The starting design is an 85-residue minibinder that lays its second and third helices against a mostly helical surface of its target, an AraC-type DNA-binding protein from Cytophagales. Every structure and every verdict on binding here is computed, not measured.

Target sequence: MEEQKPYLQSDLSLSKLAGQLNTSPHHLSQLLNDRLDQSFFDMLATYRVREAQLLLNDPATAHLKIDEIAERVGYNSTSAFHTAFKRLTNQTPAQFRAKGLGQGA

Starting design: SEEYFKQVSENLELMKSGRDEFIELRKEHPGNPNVEDMIEILSKVIIYLEMLLKQGVTEEDAKEAKKIVGKAEFHSKLAIDLVLN

Computed backbone of the complex, before any changes:
């Protein structure tokens, strides 16, 4: 009982975290729903950014403004698009287009 | 009830099987964040389902568990697609 050191175990579980947060299964399910929703949006952002990259480098859509690209790939907010794009590609959409069109042209 | 216990038990085995698939996928894609995220998520869902089975499963527990498992299954399919494509 006294020599319990769960924090040293590599299998630290959500059960231990829930216990530390004084959590019931109801609270644990709320945490899981939030985590799953976050994971869903992260994966969706990956798909949307991949599509945006294609549009940014396609001469047929090179005339589109960044906010038009953002809207086409499903963002209601250009700010959210810029954040996701920079996080996933380490560049702004404008930087990416400038490099791609210069190289492709 | 026994019906709800069986449903959650089946969901638990589904999540364990899914986690095993991602552990195998990790061997081919070491360090891939989508693979690591899914292993973490599925492990947490497994713990949640195990907690429900230990305390007794109500109808509300079974409904919530089915919702969480459905989300996790959908995310698994997306993660596999992102890893392979």
């Amino acid at each position: 009982m006294e020599e319990q050191k769960p924090y040293l175990q590599s299998d630290l579980s959500l059960s231990k975290l829930a216990g530390q947060l004084n959590t019931s299964p109801h609270h644990l399910s709320q945490l899981l729903n939030d985590r799953l929703d976050q994971s869903f949006f992260d994966m969706l952002a990956t798909y949307r950014v991949r599509e945006a990259q294609l549009l940014l480098n396609d001469p047929a859509t090179a005339h589109l403004k960044i906010d038009e690209i953002a809207e086409r790939v499903g963002y209601n907010s250009t700010s959210a698009f810029h954040t996701a794009f920079k996080r996933l590609t380490n560049q702004t959409p404008a930087q990416f287009r400038a490099k791609g069109l210069g190289q492709g042209a | 009830s026994e019906e709800y216990f069986k449903q959650v038990s089946e969901n638990l085995e589904l999540m364990k099987s899914g986690r095993d698939e991602f552990i195998e996928l990790r061997k081919e894609h070491p360090g891939n964040p989508n693979v690591e995220d899914m292993i973490e998520i599925l492990s947490k869902v497994i713990i949640y389902l195990e907690m429900l089975l230990k305390q007794g499963v109500t109808e509300e527990d079974a409904k919530e568990a089915k919702k969480i498992v459905g989300k996790a299954e959908f995310h698994s399919k997306l993660a596999i697609d992102l890893v392979l494509n």

On the binder's helix 2, Tyr48, Met51 and Leu52 gather around target Pro25, while Asp37 and Glu40 form salt bridges with target Arg35. On helix 3, Ile68 rests against target Ser29 and Leu32, and Phe74, His75, Leu78 and Leu82 cover a largely nonpolar patch formed by target Phe40, Met43 and Tyr47. Each trial mutates the binder and is compared with the running best, initially this design.

Does p.Leu82Gly, at the end of helix 3, hurt or help predicted binding?

Prediction: It hurts. Leu82 lies against target Met43, Thr46 and Tyr47, and the variant cannot be placed reliably on the target. Glycine probably leaves that surface uncovered and loosens the helix.

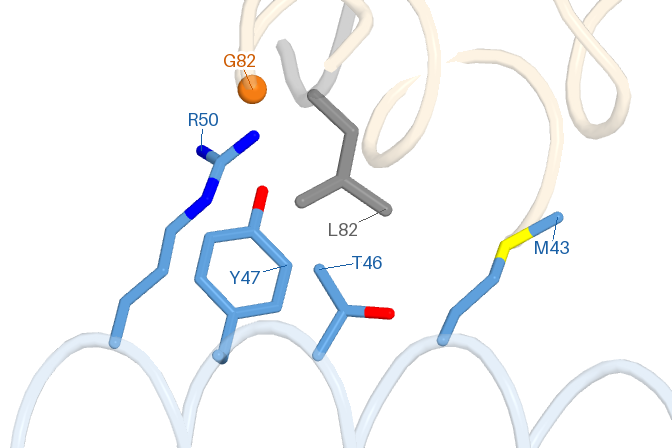
Close-up of p.Leu82Gly, overlaid on the earlier pose, with the old side chain gray, the new residue orange, and target Met43, Thr46, Tyr47 and Arg50 blue. Dashes in these pictures mark polar contacts in a single prediction; the discussion ignores those that don't recur across predictions.

If p.Asn85Asp were made in the binder's tail, would binding be expected to suffer?

Prediction: Yes, it would. Asn85 only grazes target Arg50, and the variant's position is uncertain. The added negative charge may be unwelcome, but the contacts do not explain the loss.

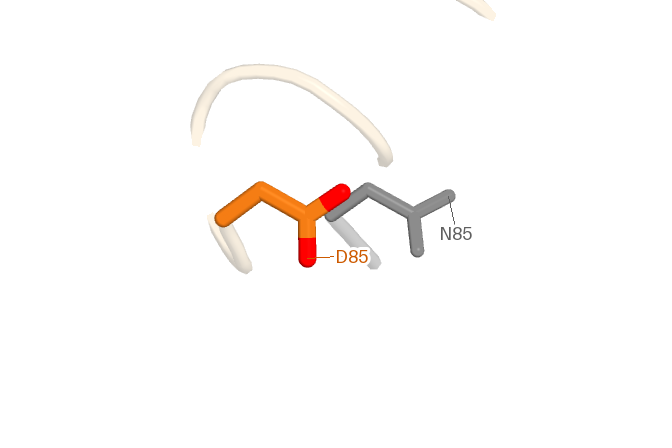
Close-up of p.Asn85Asp, with no target residue near enough to draw.

Suppose p.Lys44Glu in helix 2, p.Ile68Leu in helix 3 and p.Asn85Gln in the tail were present. Would the modelled binder be poorer?

Prediction: Yes, poorer. Beforehand, Lys44 touches target Leu14, Ile68 meets target Ser29 and Leu32, and Asn85 is peripheral. No dependable arrangement emerges afterward, and this trial cannot separate the three mutations.

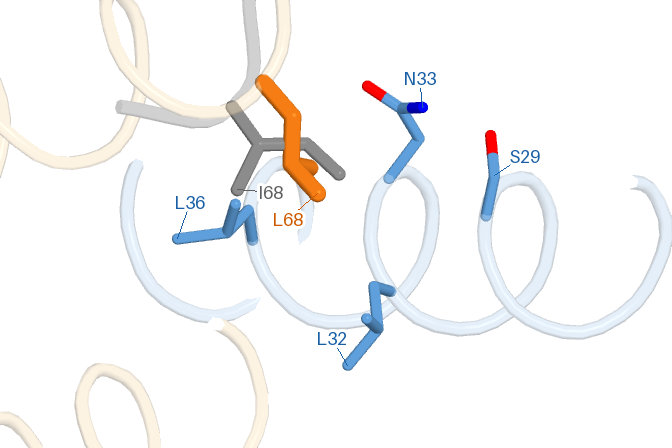
Close-up of p.Ile68Leu with target Ser29, Leu32, Asn33 and Leu36.

Does p.Ile68Tyr, alone in helix 3, hurt or help predicted binding?

Prediction: It hurts badly. The model no longer settles on a complex. Isoleucine's compact, branched side chain fits against target Ser29 and Leu32, where a long aromatic ring probably lacks room.

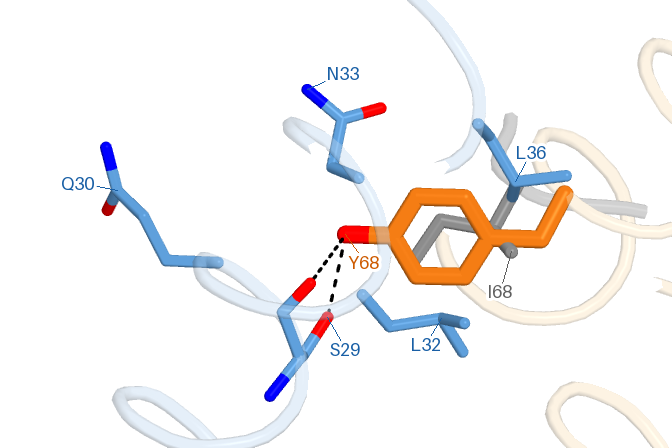
Close-up of p.Ile68Tyr with target Ser29, Gln30, Leu32, Asn33 and Leu36.

If p.Ile41Phe were made in helix 2, would binding be expected to suffer?

Prediction: Yes, severely. Ile41 nestles against target Arg35 and Leu36, whereas the variant finds no convincing placement. Both side chains are hydrophobic, so size or shape is the likely problem.

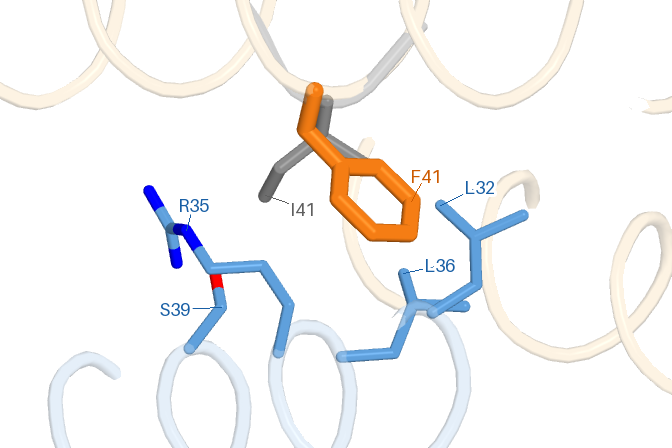
Close-up of p.Ile41Phe, overlaid on the earlier pose, with target Leu32, Arg35, Leu36 and Ser39.

Suppose p.Ile41Trp were present at that same position. Would the modelled binder be poorer?

Prediction: Yes, much poorer. Tryptophan is larger still, and again no reliable complex results. Together, the two aromatic variants suggest a tight space beside target Arg35 and Leu36.

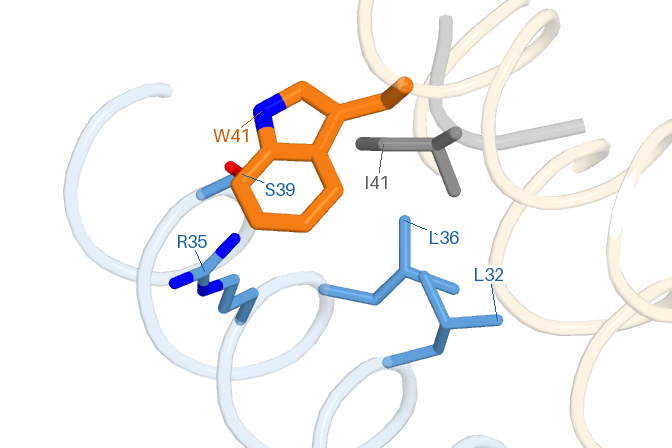
Close-up of p.Ile41Trp with target Leu32, Arg35, Leu36 and Ser39.

Does p.Glu64Tyr, early in helix 3, hurt or help predicted binding?

Prediction: It hurts greatly. Glu64 touches target Ser29 and hydrogen-bonds to target Asn33. The variant's contacts are too uncertain to read, but a bulky, rigid ring may fit this polar edge poorly.

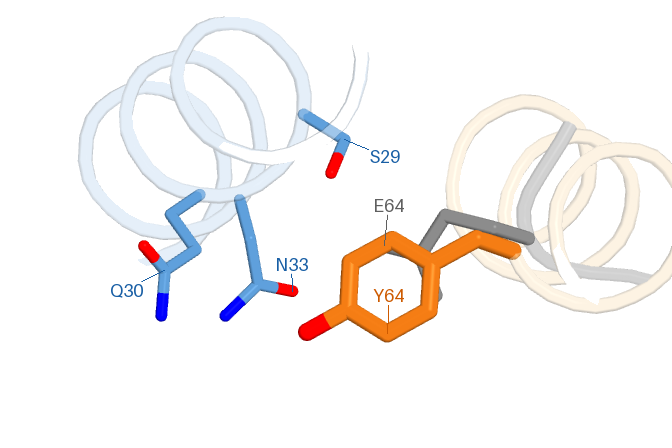
Close-up of p.Glu64Tyr with target Ser29, Gln30 and Asn33.

If p.Gln55Leu in helix 2 were made with p.Ala72Val and p.Leu78Asn in helix 3, would binding be expected to suffer?

Prediction: Yes, heavily. Originally, Gln55 meets target Pro25, Ala72 skims target Leu36, and Leu78 covers target Phe40, Met43 and Tyr47. The variant has no trustworthy placement. Putting polar asparagine on that nonpolar patch is a plausible cause, though it is not tested alone.

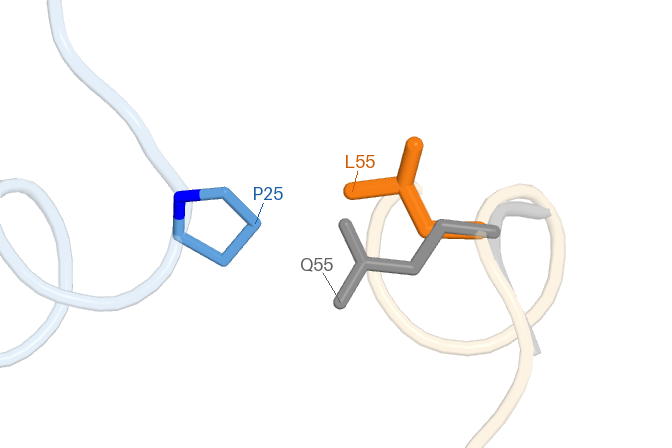
Close-up of p.Gln55Leu, overlaid on the earlier pose, with target Pro25.

Suppose p.His75Leu were present in helix 3. Would the modelled binder be poorer?

Prediction: No, better. His75 hydrogen-bonds to the backbone of target Leu36 and touches that residue, Phe40 and Met43. Leu75 gives up the bond and sits against target Leu36, Ser39 and Phe40, while binder Ile41 loses touch with target Leu36. These greasy surroundings appear to suit leucine more than a polar ring. The variant becomes the running best.

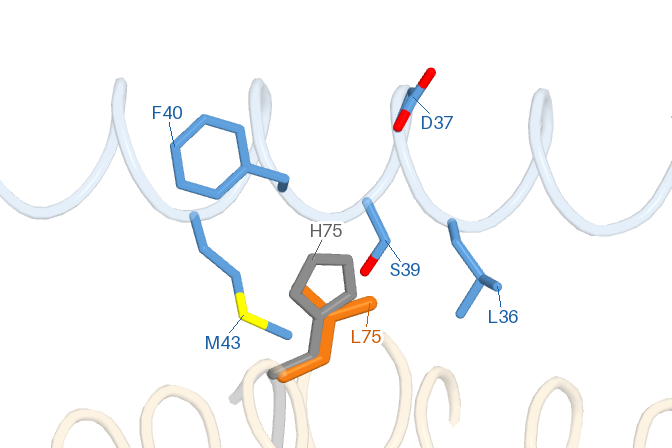
Close-up of p.His75Leu with target Leu36, Asp37, Ser39, Phe40 and Met43.

Does p.Ile68Leu, now the only new mutation, hurt or help predicted binding?

Prediction: It hurts. Leucine keeps isoleucine's contacts with target Ser29 and Leu32 and adds target Asn33, and binder Ile41 regains target Leu36. The added contacts do not explain the decline. As with tyrosine, the position may be sensitive to shape.

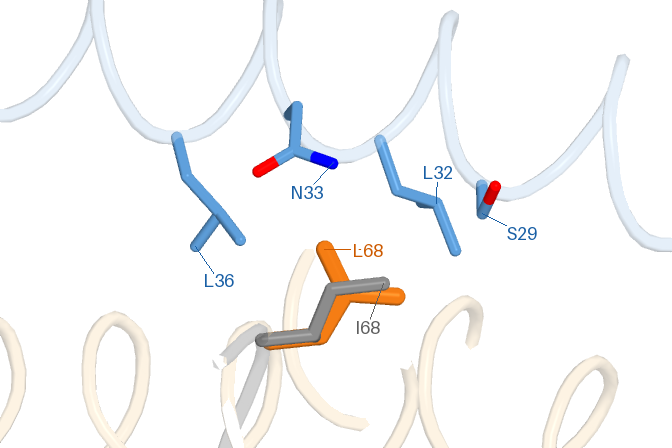
Close-up of p.Ile68Leu with target Ser29, Leu32, Asn33 and Leu36.

If p.Asp37Glu were made in helix 2, would binding be expected to suffer?

Prediction: No, it would improve. In the running best, binder Asp37 pairs with target Arg35 and hydrogen-bonds to target Ser39. Glutamate retains both links and also reaches target Met43, probably thanks to its extra methylene. Binder Asn34, Ile41 and Val45 gain contacts with target Met43, Leu36 and Leu32, respectively, although binder Leu75 leaves target Leu36 and binder Asp81 loses its hydrogen bond to target Tyr47. The mutation joins p.His75Leu in the running best.

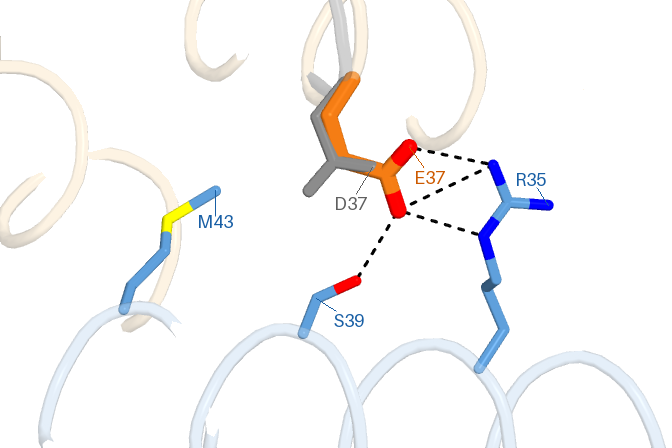
Close-up of p.Asp37Glu, with the old binder overlaid on the new pose, beside target Arg35, Ser39 and Met43.

Suppose p.Leu82Asn were present at the end of helix 3. Would the modelled binder be poorer?

Prediction: Yes, far poorer. Leu82 covers target Met43, Thr46, Tyr47 and Arg50, and its backbone hydrogen-bonds to that arginine. Asparagine merely brushes target Met43 and Tyr47, and a restored bond from binder Asp81 to target Tyr47 does not compensate. Like glycine, it suggests that this site needs a substantial hydrophobic side chain.

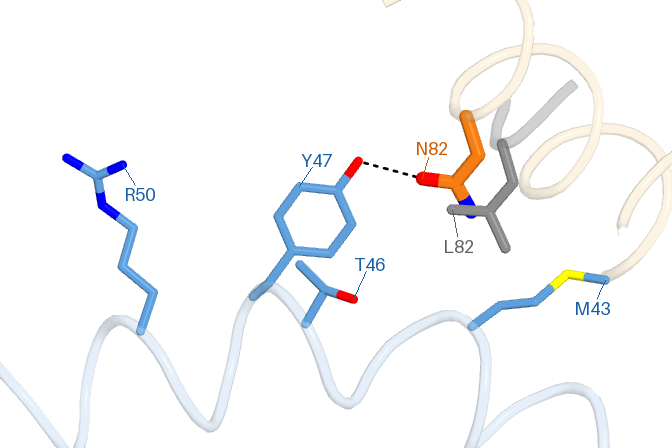
Close-up of p.Leu82Asn with target Met43, Thr46, Tyr47 and Arg50.

Does p.Glu64Asn, in helix 3, hurt or help predicted binding?

Prediction: Neither. The shorter asparagine gives up glutamate's contacts with target Ser29 and Asn33 at no clear cost, and the running best stands. Those contacts seem dispensable, which points to bulk as tyrosine's problem here.

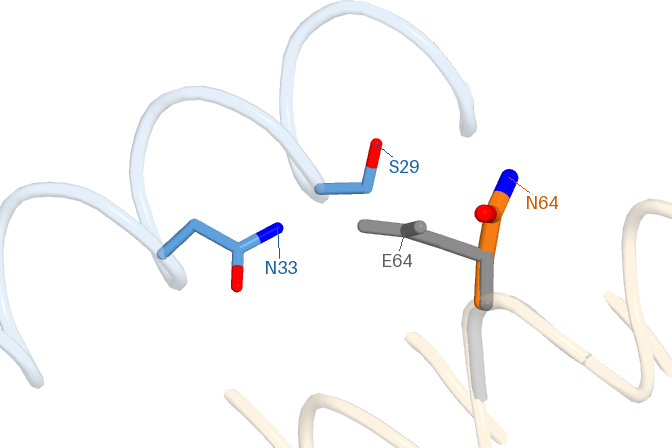
Close-up of p.Glu64Asn with target Ser29 and Asn33.

If p.Lys67Leu were made in helix 3, would binding be expected to suffer?

Prediction: Yes, sharply. Lys67 only skims target Asn33, and leucine makes no lasting contact. Elsewhere, binder Leu78 loses target Met43, while binder Glu37 packs against target Ser39 and binder Asp81 bonds to target Tyr47. These shifts do not readily explain so large a drop, though the lost positive charge may matter.

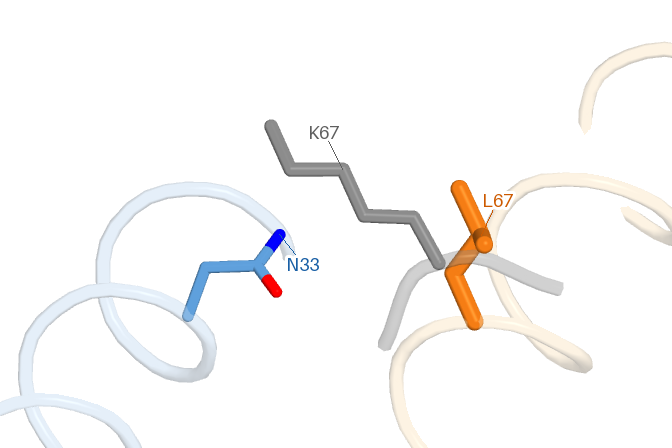
Close-up of p.Lys67Leu with target Asn33.

Suppose p.Tyr48Leu were present in helix 2. Would the modelled binder be poorer?

Prediction: Yes, poorer. Leucine touches the same target residues, Pro25, Leu28, Ser29 and Leu32, and binder Glu64 gains a hydrogen bond to target Ser29. Having the same neighbors need not mean an equal fit, and tyrosine's broad ring probably covers them more fully.

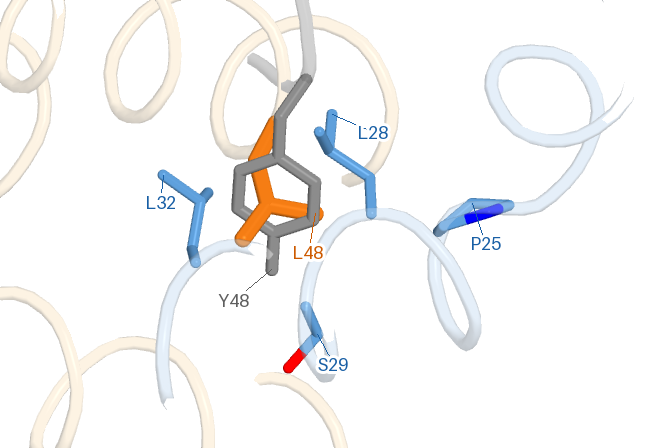
Close-up of p.Tyr48Leu with target Pro25, Leu28, Ser29 and Leu32.

Do p.Asn34Tyr and p.Ile47Pro in helix 2, together with p.Asn85Gln in the tail, hurt or help predicted binding?

Prediction: They help. Binder Tyr34 touches target Met43, as asparagine does. Binder Pro47 loses isoleucine's faint contact with target Leu28, which binder Met51 now meets. Where Asn85 only grazes target Arg50, the longer Gln85 lies against target Tyr47 and Arg50 and hydrogen-bonds to target Glu51. That reach may contribute, but no mutation is isolated, and p.Asn85Gln also appears in an earlier losing combination. Although proline usually strains a helix, all three enter the running best.

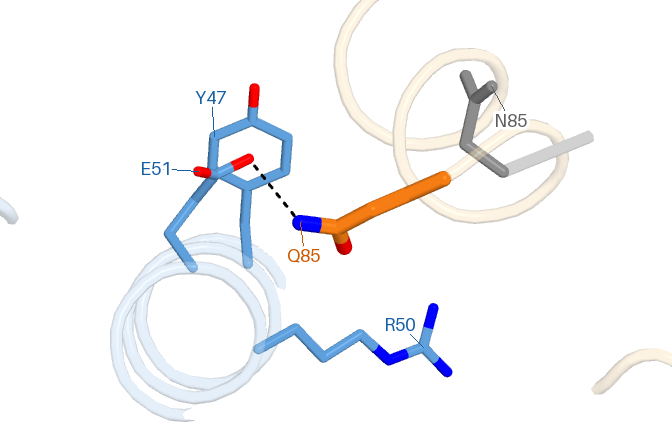
Close-up of p.Asn85Gln with target Tyr47, Arg50 and Glu51.

If p.Tyr48Phe in helix 2 were made with p.Lys67Glu and p.Ile68Lys in helix 3, would binding be expected to suffer?

Prediction: Yes, greatly. Phe48 keeps target Ser29 and Leu32 but trades Pro25 and Leu28 for Leu14. Glu67, like lysine, just skims target Asn33. Lys68 retains isoleucine's partners, adds target Leu36, and hydrogen-bonds to target Ser29 and Asn33. Binder Tyr34 and Leu52 lose target Met43 and Pro25, respectively. The new bonds may not repay burying a charge and losing packing, but blame cannot be assigned to one mutation.

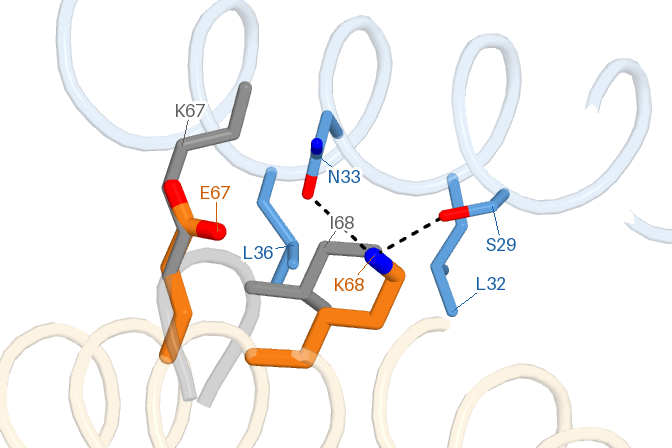
Close-up of p.Ile68Lys and p.Lys67Glu with target Ser29, Leu32, Asn33 and Leu36.

Suppose p.Met51Lys were present in helix 2. Would the modelled binder be poorer?

Prediction: No, about as good as before. Lysine keeps methionine's contact with target Pro25 but loses target Leu28, while binder Gln55 closes on that proline. At this edge, lysine's charged tip can probably stay in water. The running best is unchanged.

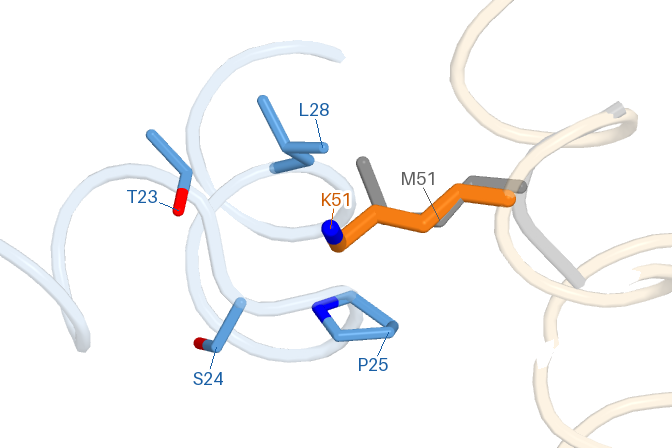
Close-up of p.Met51Lys with target Thr23, Ser24, Pro25 and Leu28.

Does p.Gln55Arg, at the end of helix 2, hurt or help predicted binding?

Prediction: Neither. Glutamine hardly reaches target Pro25 in the running best. Arginine rests against it, but binder Leu52 loses its own contact there, so the exchange seems even. The mutation is not kept.

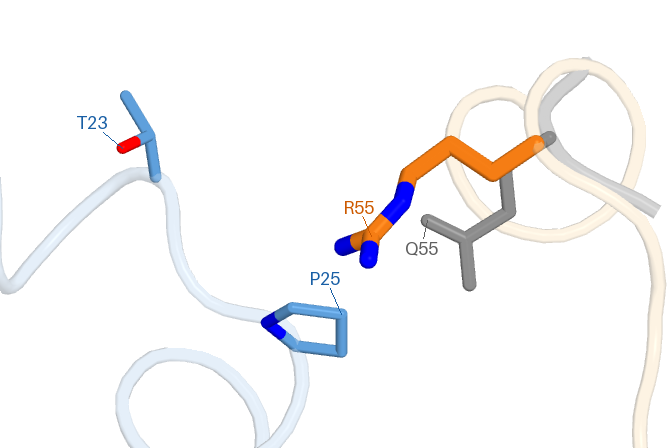
Close-up of p.Gln55Arg with target Thr23 and Pro25.

The overall best design carries p.Asn34Tyr, p.Asp37Glu, p.Ile47Pro, p.His75Leu and p.Asn85Gln. It is predicted to bind far better than the starting design, and its interface is modelled with confidence.

Final design: SEEYFKQVSENLELMKSGRDEFIELRKEHPGNPYVEEMIEILSKVIPYLEMLLKQGVTEEDAKEAKKIVGKAEFLSKLAIDLVLQ

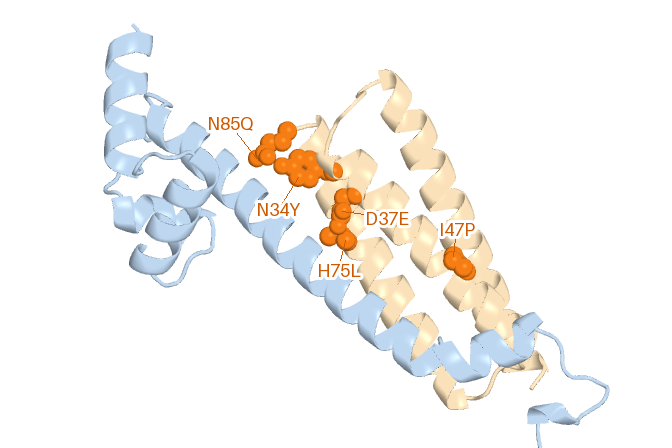
The whole final complex, with the target pale blue, the binder pale orange, and side chains that differ from the start as orange spheres.

The predictions favor hydrophobic cover over target Phe40, Met43 and Tyr47, supplied by binder Leu75, Leu78 and Leu82, with the most direct evidence at positions 75 and 82. Along the target's stretch from Pro25 to Leu36, they favor isoleucine at binder positions 41 and 68 and a broad tyrosine at 48. Target Arg35 is well served by an acid at binder position 37, preferably glutamate, while binder Lys71 pairs with target Asp37 in a salt bridge that no trial tests. Binder Gln85 reaches target Glu51, but it is supported only in combination with Tyr34 and Pro47.

On the binder's edges, the predictions tolerate Lys51, Arg55 and Asn64. They disfavor aromatic rings at 41, 64 and 68, leucine at 48, 67 and 68, glycine or asparagine at 82, and aspartate at 85. Overall, they favor well-fitted nonpolar side chains at the center of the interface and polar ones around it.